# Antibody substitutions against a TfoX C-terminal domain-containing protein

Target, the TfoX C-terminal domain-containing protein from Arsenicicoccus: MTAESNHAKDVDKVSGSRARVEALPNIGPKLAAALRAVGVPDAETLRQRGSEAVWRDMREQGLFDDATSLQALEGAVRGVRWHDLDRGLRARLVEIATDPDHENGFAADAG

Starting antibody Fv, numbered sequentially along each chain: VH: QVQLVQSGAEVKKPGASVKVSCKAFGYTFTRYAIHWVRQAPGQGLEWVGWIIPRYGGTNYAQKFQGRVTMTRDTSISTAYMELSRLRSDDTAVYYCARNVRIGGIAIGLAYWGQGTMVTVSS VL: DIQMTQSPSSVSASVGDRVTIACRASQSVGKKLNWYQQRPGKAPQLLIYAASNLESGVPSRFSGSGSGTDFTLTINSLQPEDFATYYCQQNSSMTQTFGGGTKLEIK

Every structure and outcome here comes from a computed prediction of the interface, not from a measurement.

## Round 1

Problem: Does predicted binding survive VH Y55R and VH G104D intact?

Solution: No, it weakens sharply. VH Y55 rests against target A37, V38 and G39 and hydrogen-bonds to target D57, while VH G104 grazes target R59 and E60. The variant cannot be placed reliably, so either substitution could be responsible.

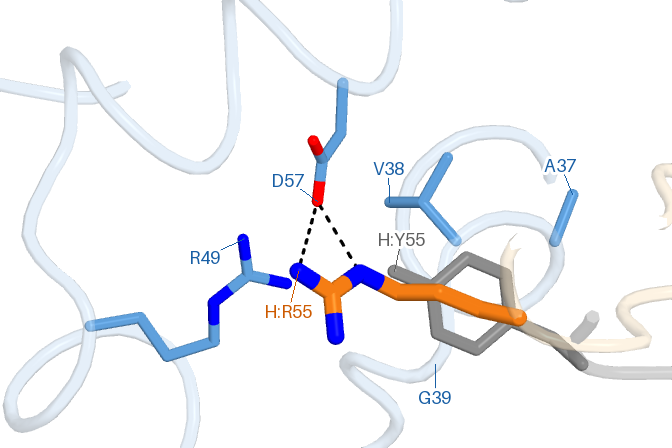
VH Y55R near target A37, V38, G39 and D57, with the old side chain gray, the new one orange and target residues blue. Dashes in these pictures mark polar contacts in a single prediction; only those that persist from model to model count as bonds in the text.

## Round 2

Problem: Is modelled binding worse or better with VH I52M and VH R101K?

Solution: Worse. VH M52 keeps target Q61 but loses A37. VH K101 forms a salt bridge only with target E60, whereas arginine, with its broader charged tip, also reaches D109. The antibody shifts, and despite some new contacts, VH Y55 loses target V38, G39 and D57.

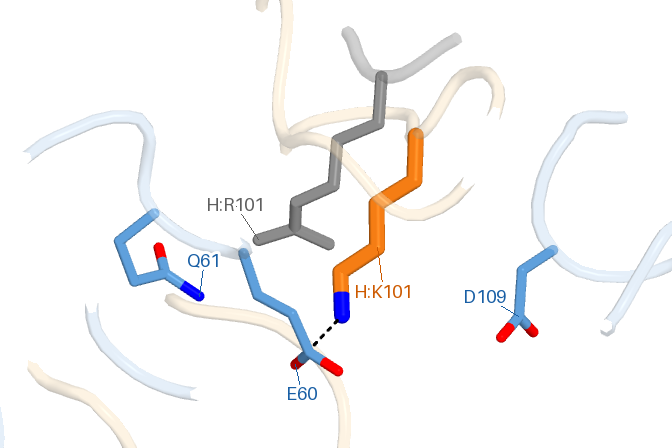
VH R101K near target E60, Q61 and D109.

## Round 3

Problem: The budget covers only variants predicted to improve binding. Does VH Y32K with VL K32R qualify?

Solution: It doesn't; predicted binding drops steeply. VH Y32 hydrogen-bonds to target D109, and VL K32 pairs with target D65. No dependable complex emerges for the variant, so its contacts cannot explain the loss.

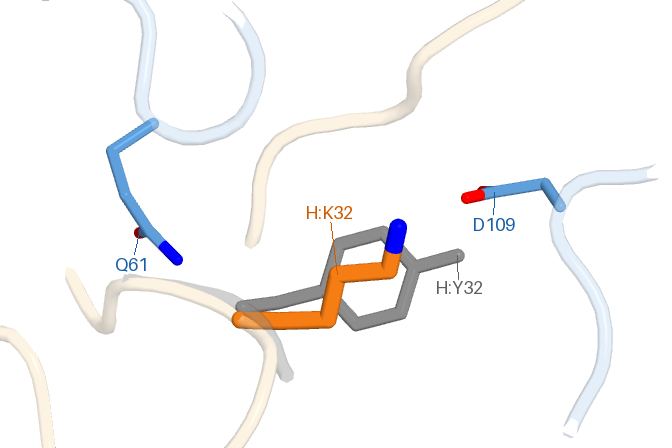
VH Y32K, overlaid on the earlier pose, near target Q61 and D109.

## Round 4

Problem: How is expected binding affected by VH G57N and VH R101K?

Solution: Very negatively. VH G57 sits at the edge of target A37, and VH R101 bridges target E60 and D109. The variant's placement is uncertain. Lysine still allows a defined complex in round 2, so asparagine may add a difficulty of its own.

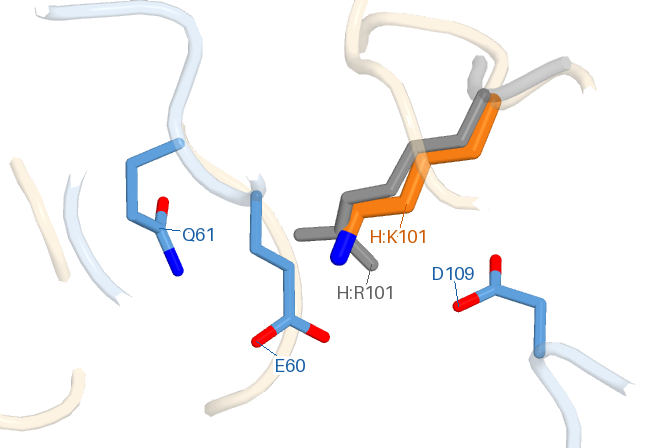
VH R101K, overlaid on the earlier pose, near target E60, Q61 and D109.

## Round 5

Problem: Does computed binding survive VH R31D and VH R101L intact?

Solution: No, it weakens. VH D31 loses the salt bridge to target D109 and only brushes Q61. VH L101 still leans on target E60 but cannot form salt bridges. Removing two positive charges and adding a negative one probably suits this acidic patch poorly.

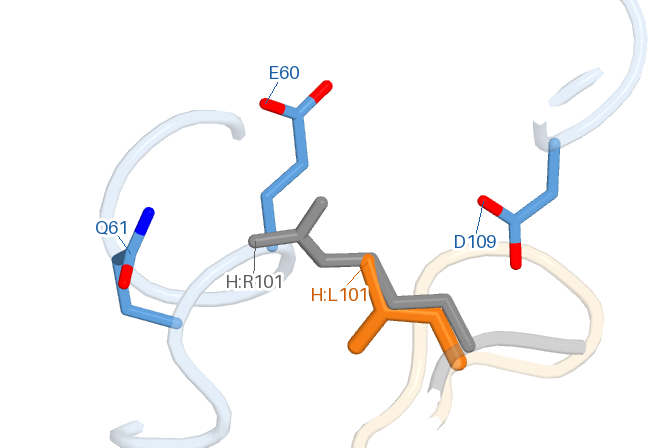
VH R101L near target E60, Q61 and D109.

## Round 6

Problem: Is predicted binding worse or better with VH Y55Q and VH G104R?

Solution: Far worse. As in round 1, no reliable arrangement emerges once the ring against target A37 to G39 and the glycine beside target R59 and E60 are gone. Different charges fail alike, suggesting a need for the ring, the glycine or both.

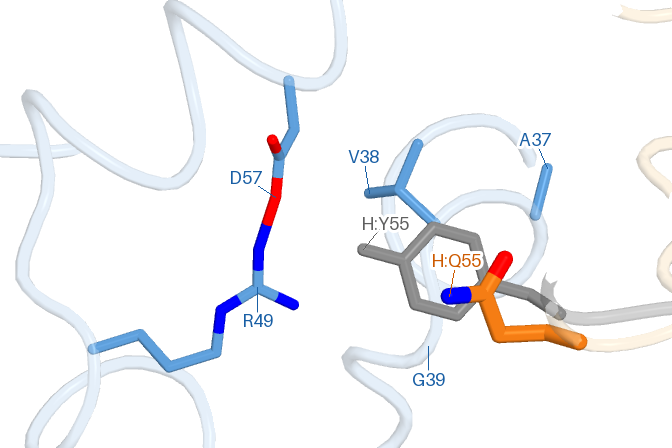
VH Y55Q, overlaid on the earlier pose, near target A37, V38, G39 and D57.

## Round 7

Problem: Only predicted gains fit the budget. Does VH Y32H with VH I105A qualify?

Solution: It qualifies; predicted binding goes up, and this becomes the working design. VH H32 gives up the hydrogen bond to target D109, and VH R101 loses its salt bridge there. VH A105 still touches target R59. New hydrogen bonds, all involving backbone, join VH R31, A33 and A106 to target G111, Q61 and R59, respectively. Smaller side chains may let the loops settle closer, though neither substitution is tested alone.

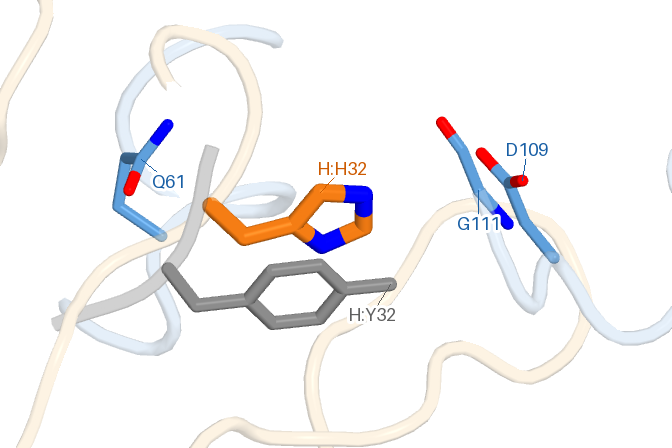
VH Y32H near target Q61, D109 and G111.

## Round 8

Problem: How is modelled binding affected by VH R101S and VH G104P?

Solution: Very negatively. The hold of VH R101 on target E60 disappears, and neither new residue keeps a lasting contact. The antibody moves, and VH G103 and A105 let go of target R59. Proline may impose an unsuitable bend on CDR-H3.

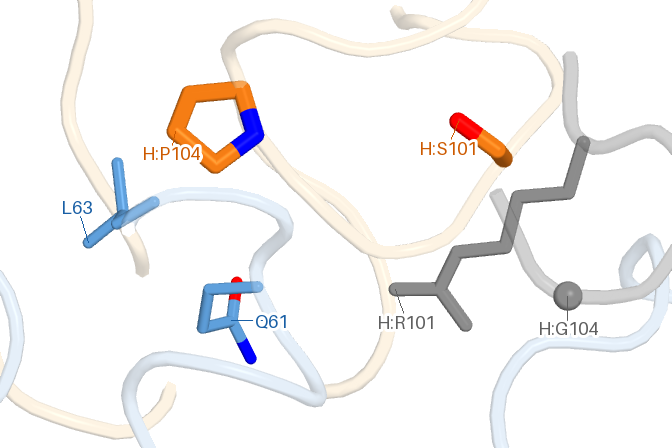
VH R101S and G104P near target Q61 and L63, with the old binder overlaid on the new pose.

## Round 9

Problem: Does expected binding survive VH Y55A and VH G103E intact?

Solution: No, it weakens greatly. In a shifted complex, VH A55 retains target V38 but loses G39 and the hydrogen bond to D57. VH E103 preserves the backbone bond to target R59. The missing tyrosine is a plausible cause, although the added acid may contribute.

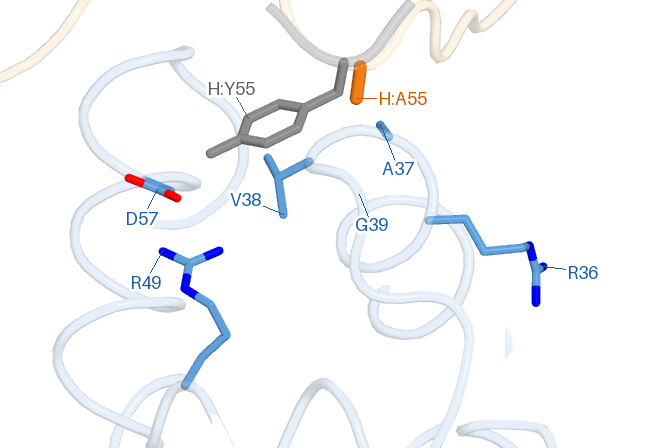
VH Y55A near target A37, V38, G39 and D57.

## Round 10

Problem: Is computed binding worse or better with VH R101L and VH A105I?

Solution: Neither; it is about unchanged, and the working design stays. VH L101 lies against target E60 without arginine's polar bonds, and VH I105 meets target R59 as alanine does. VH G103 loses its bond to target R59. VH R31 trades target G111 for a salt bridge with E60, which may compensate.

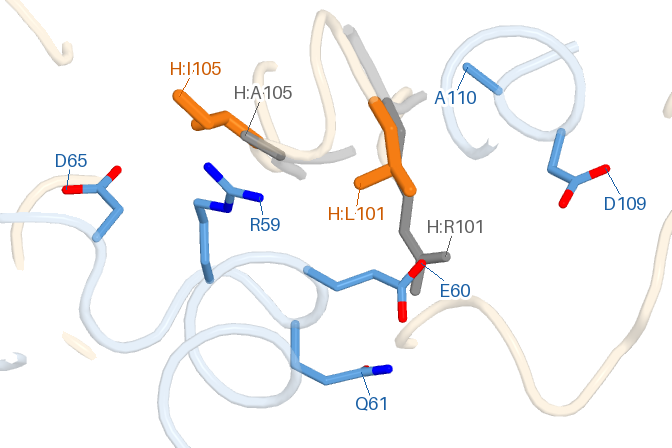
VH R101L and A105I near target R59, E60, Q61 and D109.

## Round 11

Problem: With a budget only for predicted gains, does VH Y27K with VH I52F qualify?

Solution: It doesn't; predicted binding falls sharply. VH I52 fits against target A37 and Q61, while VH Y27 has no stable target contact. The variant has no trustworthy placement. Phenylalanine may crowd the site, or losing tyrosine may unsettle CDR-H1.

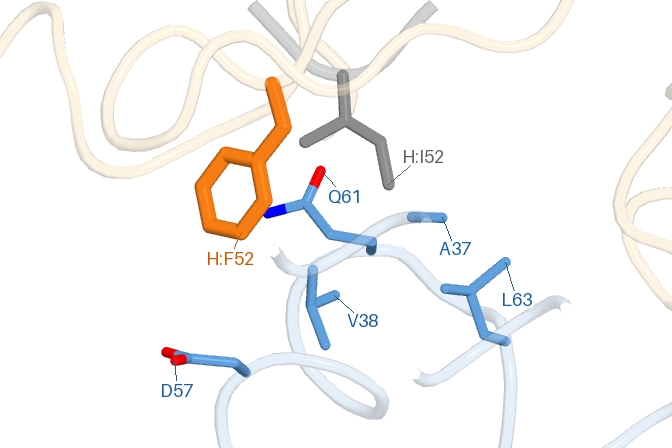
VH I52F near target A37, Q61 and L63.

## Round 12

Problem: How is predicted binding affected by VH Y27L and VH W50L?

Solution: Negatively. VH W50 covers target A37 and L63, whereas leucine holds neither, and the antibody shifts. VH position 27 stays out of contact. This nonpolar patch probably needs the reach of the large ring.

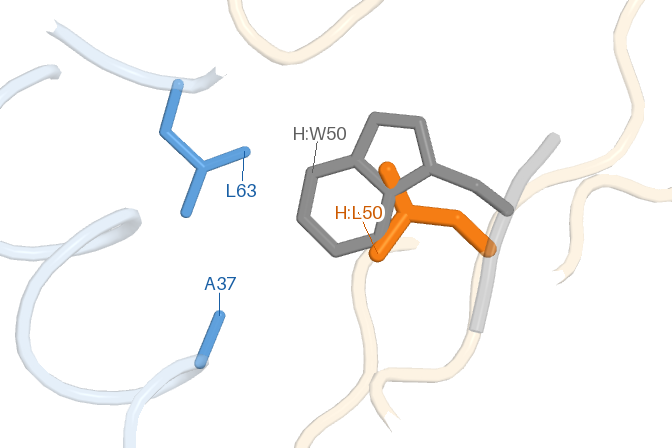
VH W50L near target A37 and L63.

## Round 13

Problem: Does modelled binding survive VH G57R and VH A106R intact?

Solution: No, it weakens severely. VH G57 skims target A37, while VH A106 touches target Q61 and bonds backbone to backbone with R59. Arginine may be too bulky at either spot, but the variant's structure is too uncertain to tell.

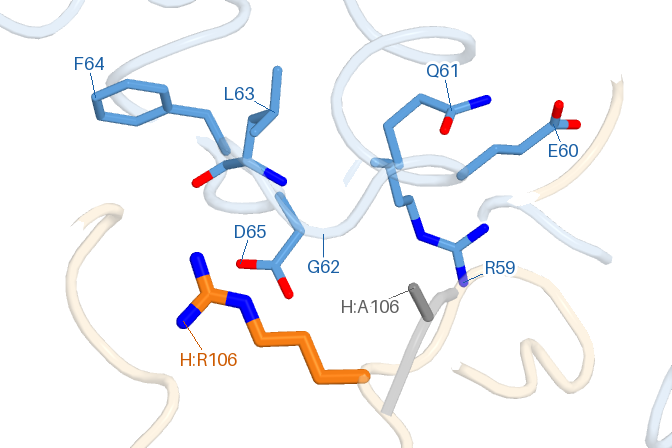
VH A106R, overlaid on the earlier pose, near target R59 through D65.

## Round 14

Problem: Is expected binding worse or better with VH R101L and VH I102V?

Solution: Better, and both join the working design. As in round 10, VH L101 rests on target E60, while VH R31 leaves target G111 and takes over the salt bridge. VH V102 loses isoleucine's contact with target A108 and only grazes R59. The contrast with round 10 points to VH V102, the retained VH A105 or both, though valine's contacts do not explain a gain.

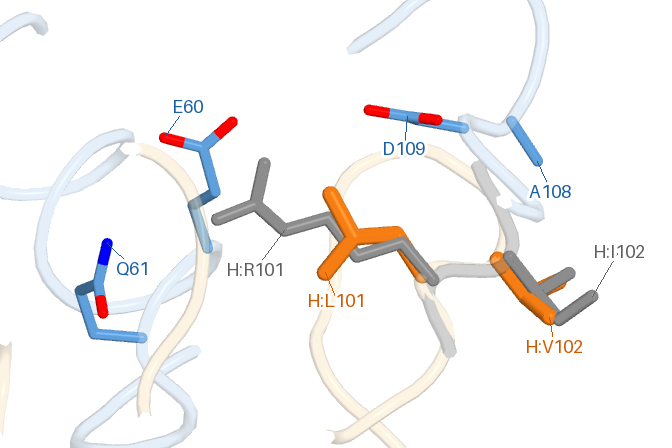
VH R101L and I102V near target E60, Q61, A108 and D109.

## Round 15

Problem: The budget allows only predicted improvements. Does VH G57S with VH G103R qualify?

Solution: It qualifies; predicted binding rises, and both enter the working design. Where glycine hardly reaches, VH S57 presses on target A37 and hydrogen-bonds to its backbone. VH R103 keeps the backbone bond to target R59 and adds contact with P100. Together these seem to outweigh the like charge near target R59 and a lost hydrogen bond between VH Y55 and target R49.

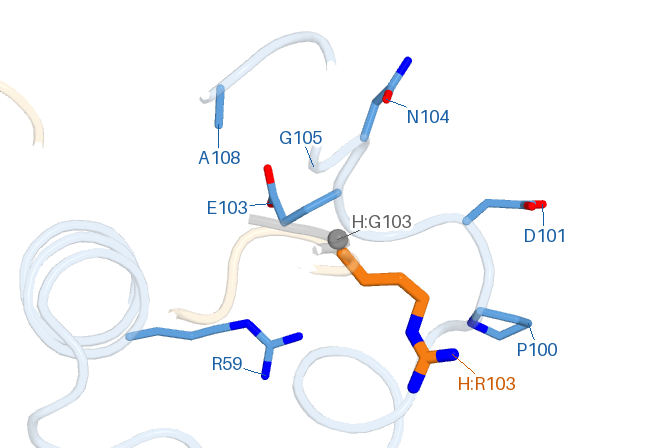
VH G103R near target R59, P100 and D101.

## Round 16

Problem: How is computed binding affected by VH R98S and VH A106G?

Solution: Very negatively. VH G106 loses the backbone bond to target R59, and VH R103 and A105 also release that residue as the antibody slides into other contacts. VH position 98 has no steady target contact before or after. Either substitution may loosen the shape of CDR-H3.

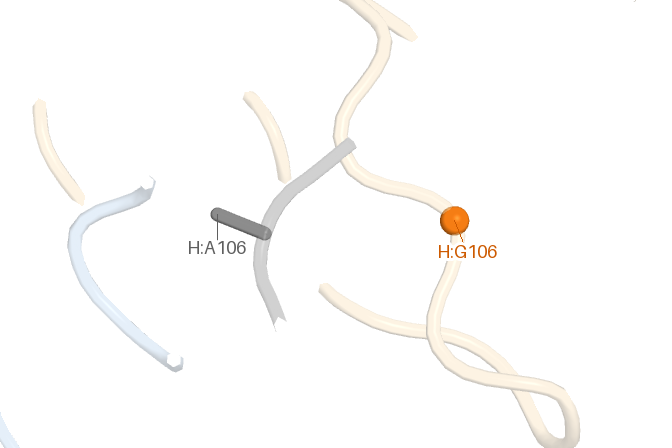
VH A106G, with the old binder overlaid on the new pose and no target residue close enough to draw.

## Round 17

Problem: Does predicted binding survive VH W50I and VH R98N intact?

Solution: No, it weakens greatly. VH I50 loses tryptophan's contact with target L63, and the antibody shifts, gaining a salt bridge from VH R54 to target E60. VH N98, like the arginine, stays off the target. Lost packing and lost loop support could both contribute.

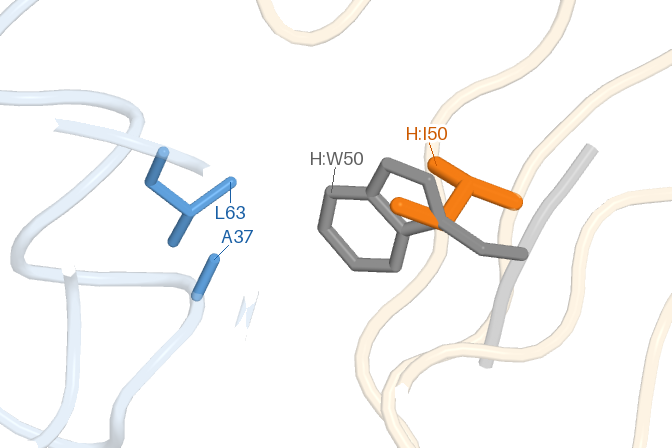
VH W50I near target A37 and L63.

## What this target wants

The best design comes from round 15 and carries VH Y32H, G57S, R101L, I102V, G103R and I105A. It is predicted to bind far better than the start, with a confidently modelled interface.

Final sequence: VH: QVQLVQSGAEVKKPGASVKVSCKAFGYTFTRHAIHWVRQAPGQGLEWVGWIIPRYGSTNYAQKFQGRVTMTRDTSISTAYMELSRLRSDDTAVYYCARNVLVRGAAIGLAYWGQGTMVTVSS VL: DIQMTQSPSSVSASVGDRVTIACRASQSVGKKLNWYQQRPGKAPQLLIYAASNLESGVPSRFSGSGSGTDFTLTINSLQPEDFATYYCQQNSSMTQTFGGGTKLEIK

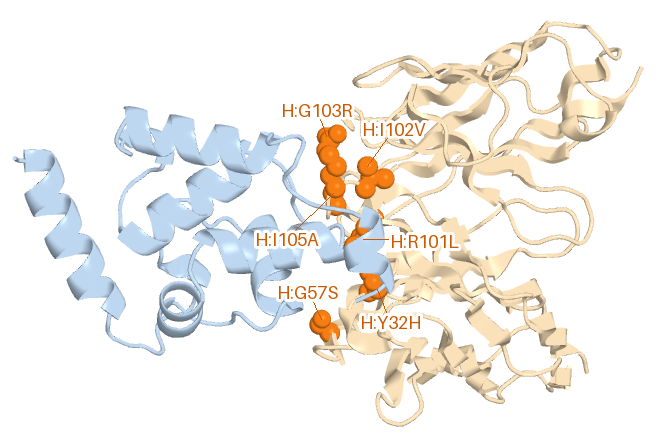
The final complex, with the target pale blue, the binder pale orange and side chains that differ from the start as orange spheres.

Around target A37 to G39, Q61 and L63, the predictions favor a large aromatic at VH 50, isoleucine at VH 52 and a small hydrogen-bonding serine at VH 57. Tyrosine at VH 55 supplies both ring packing and a bond to target D57. VL M94 adds nonpolar contact with target A33 and L63, and VL K32 pairs with target D65.

Along target R59 to Q61, they favor backbone hydrogen bonds and small residues: glycine at VH 104 and alanine at VH 105 and 106. Arginine fits at VH 103, reaching target P100. Leucine can replace arginine at VH 101 against target E60, at least with VH R31 retained.

The predictions disfavor variants that remove the rings at VH 50 or 55, put long side chains at VH 57 or 106, or replace VH I52 or G104. Variants lacking VH Y27 or R98 also fare poorly, although neither residue holds the target. Because every substitution comes in a pair, these preferences for single positions remain inferences.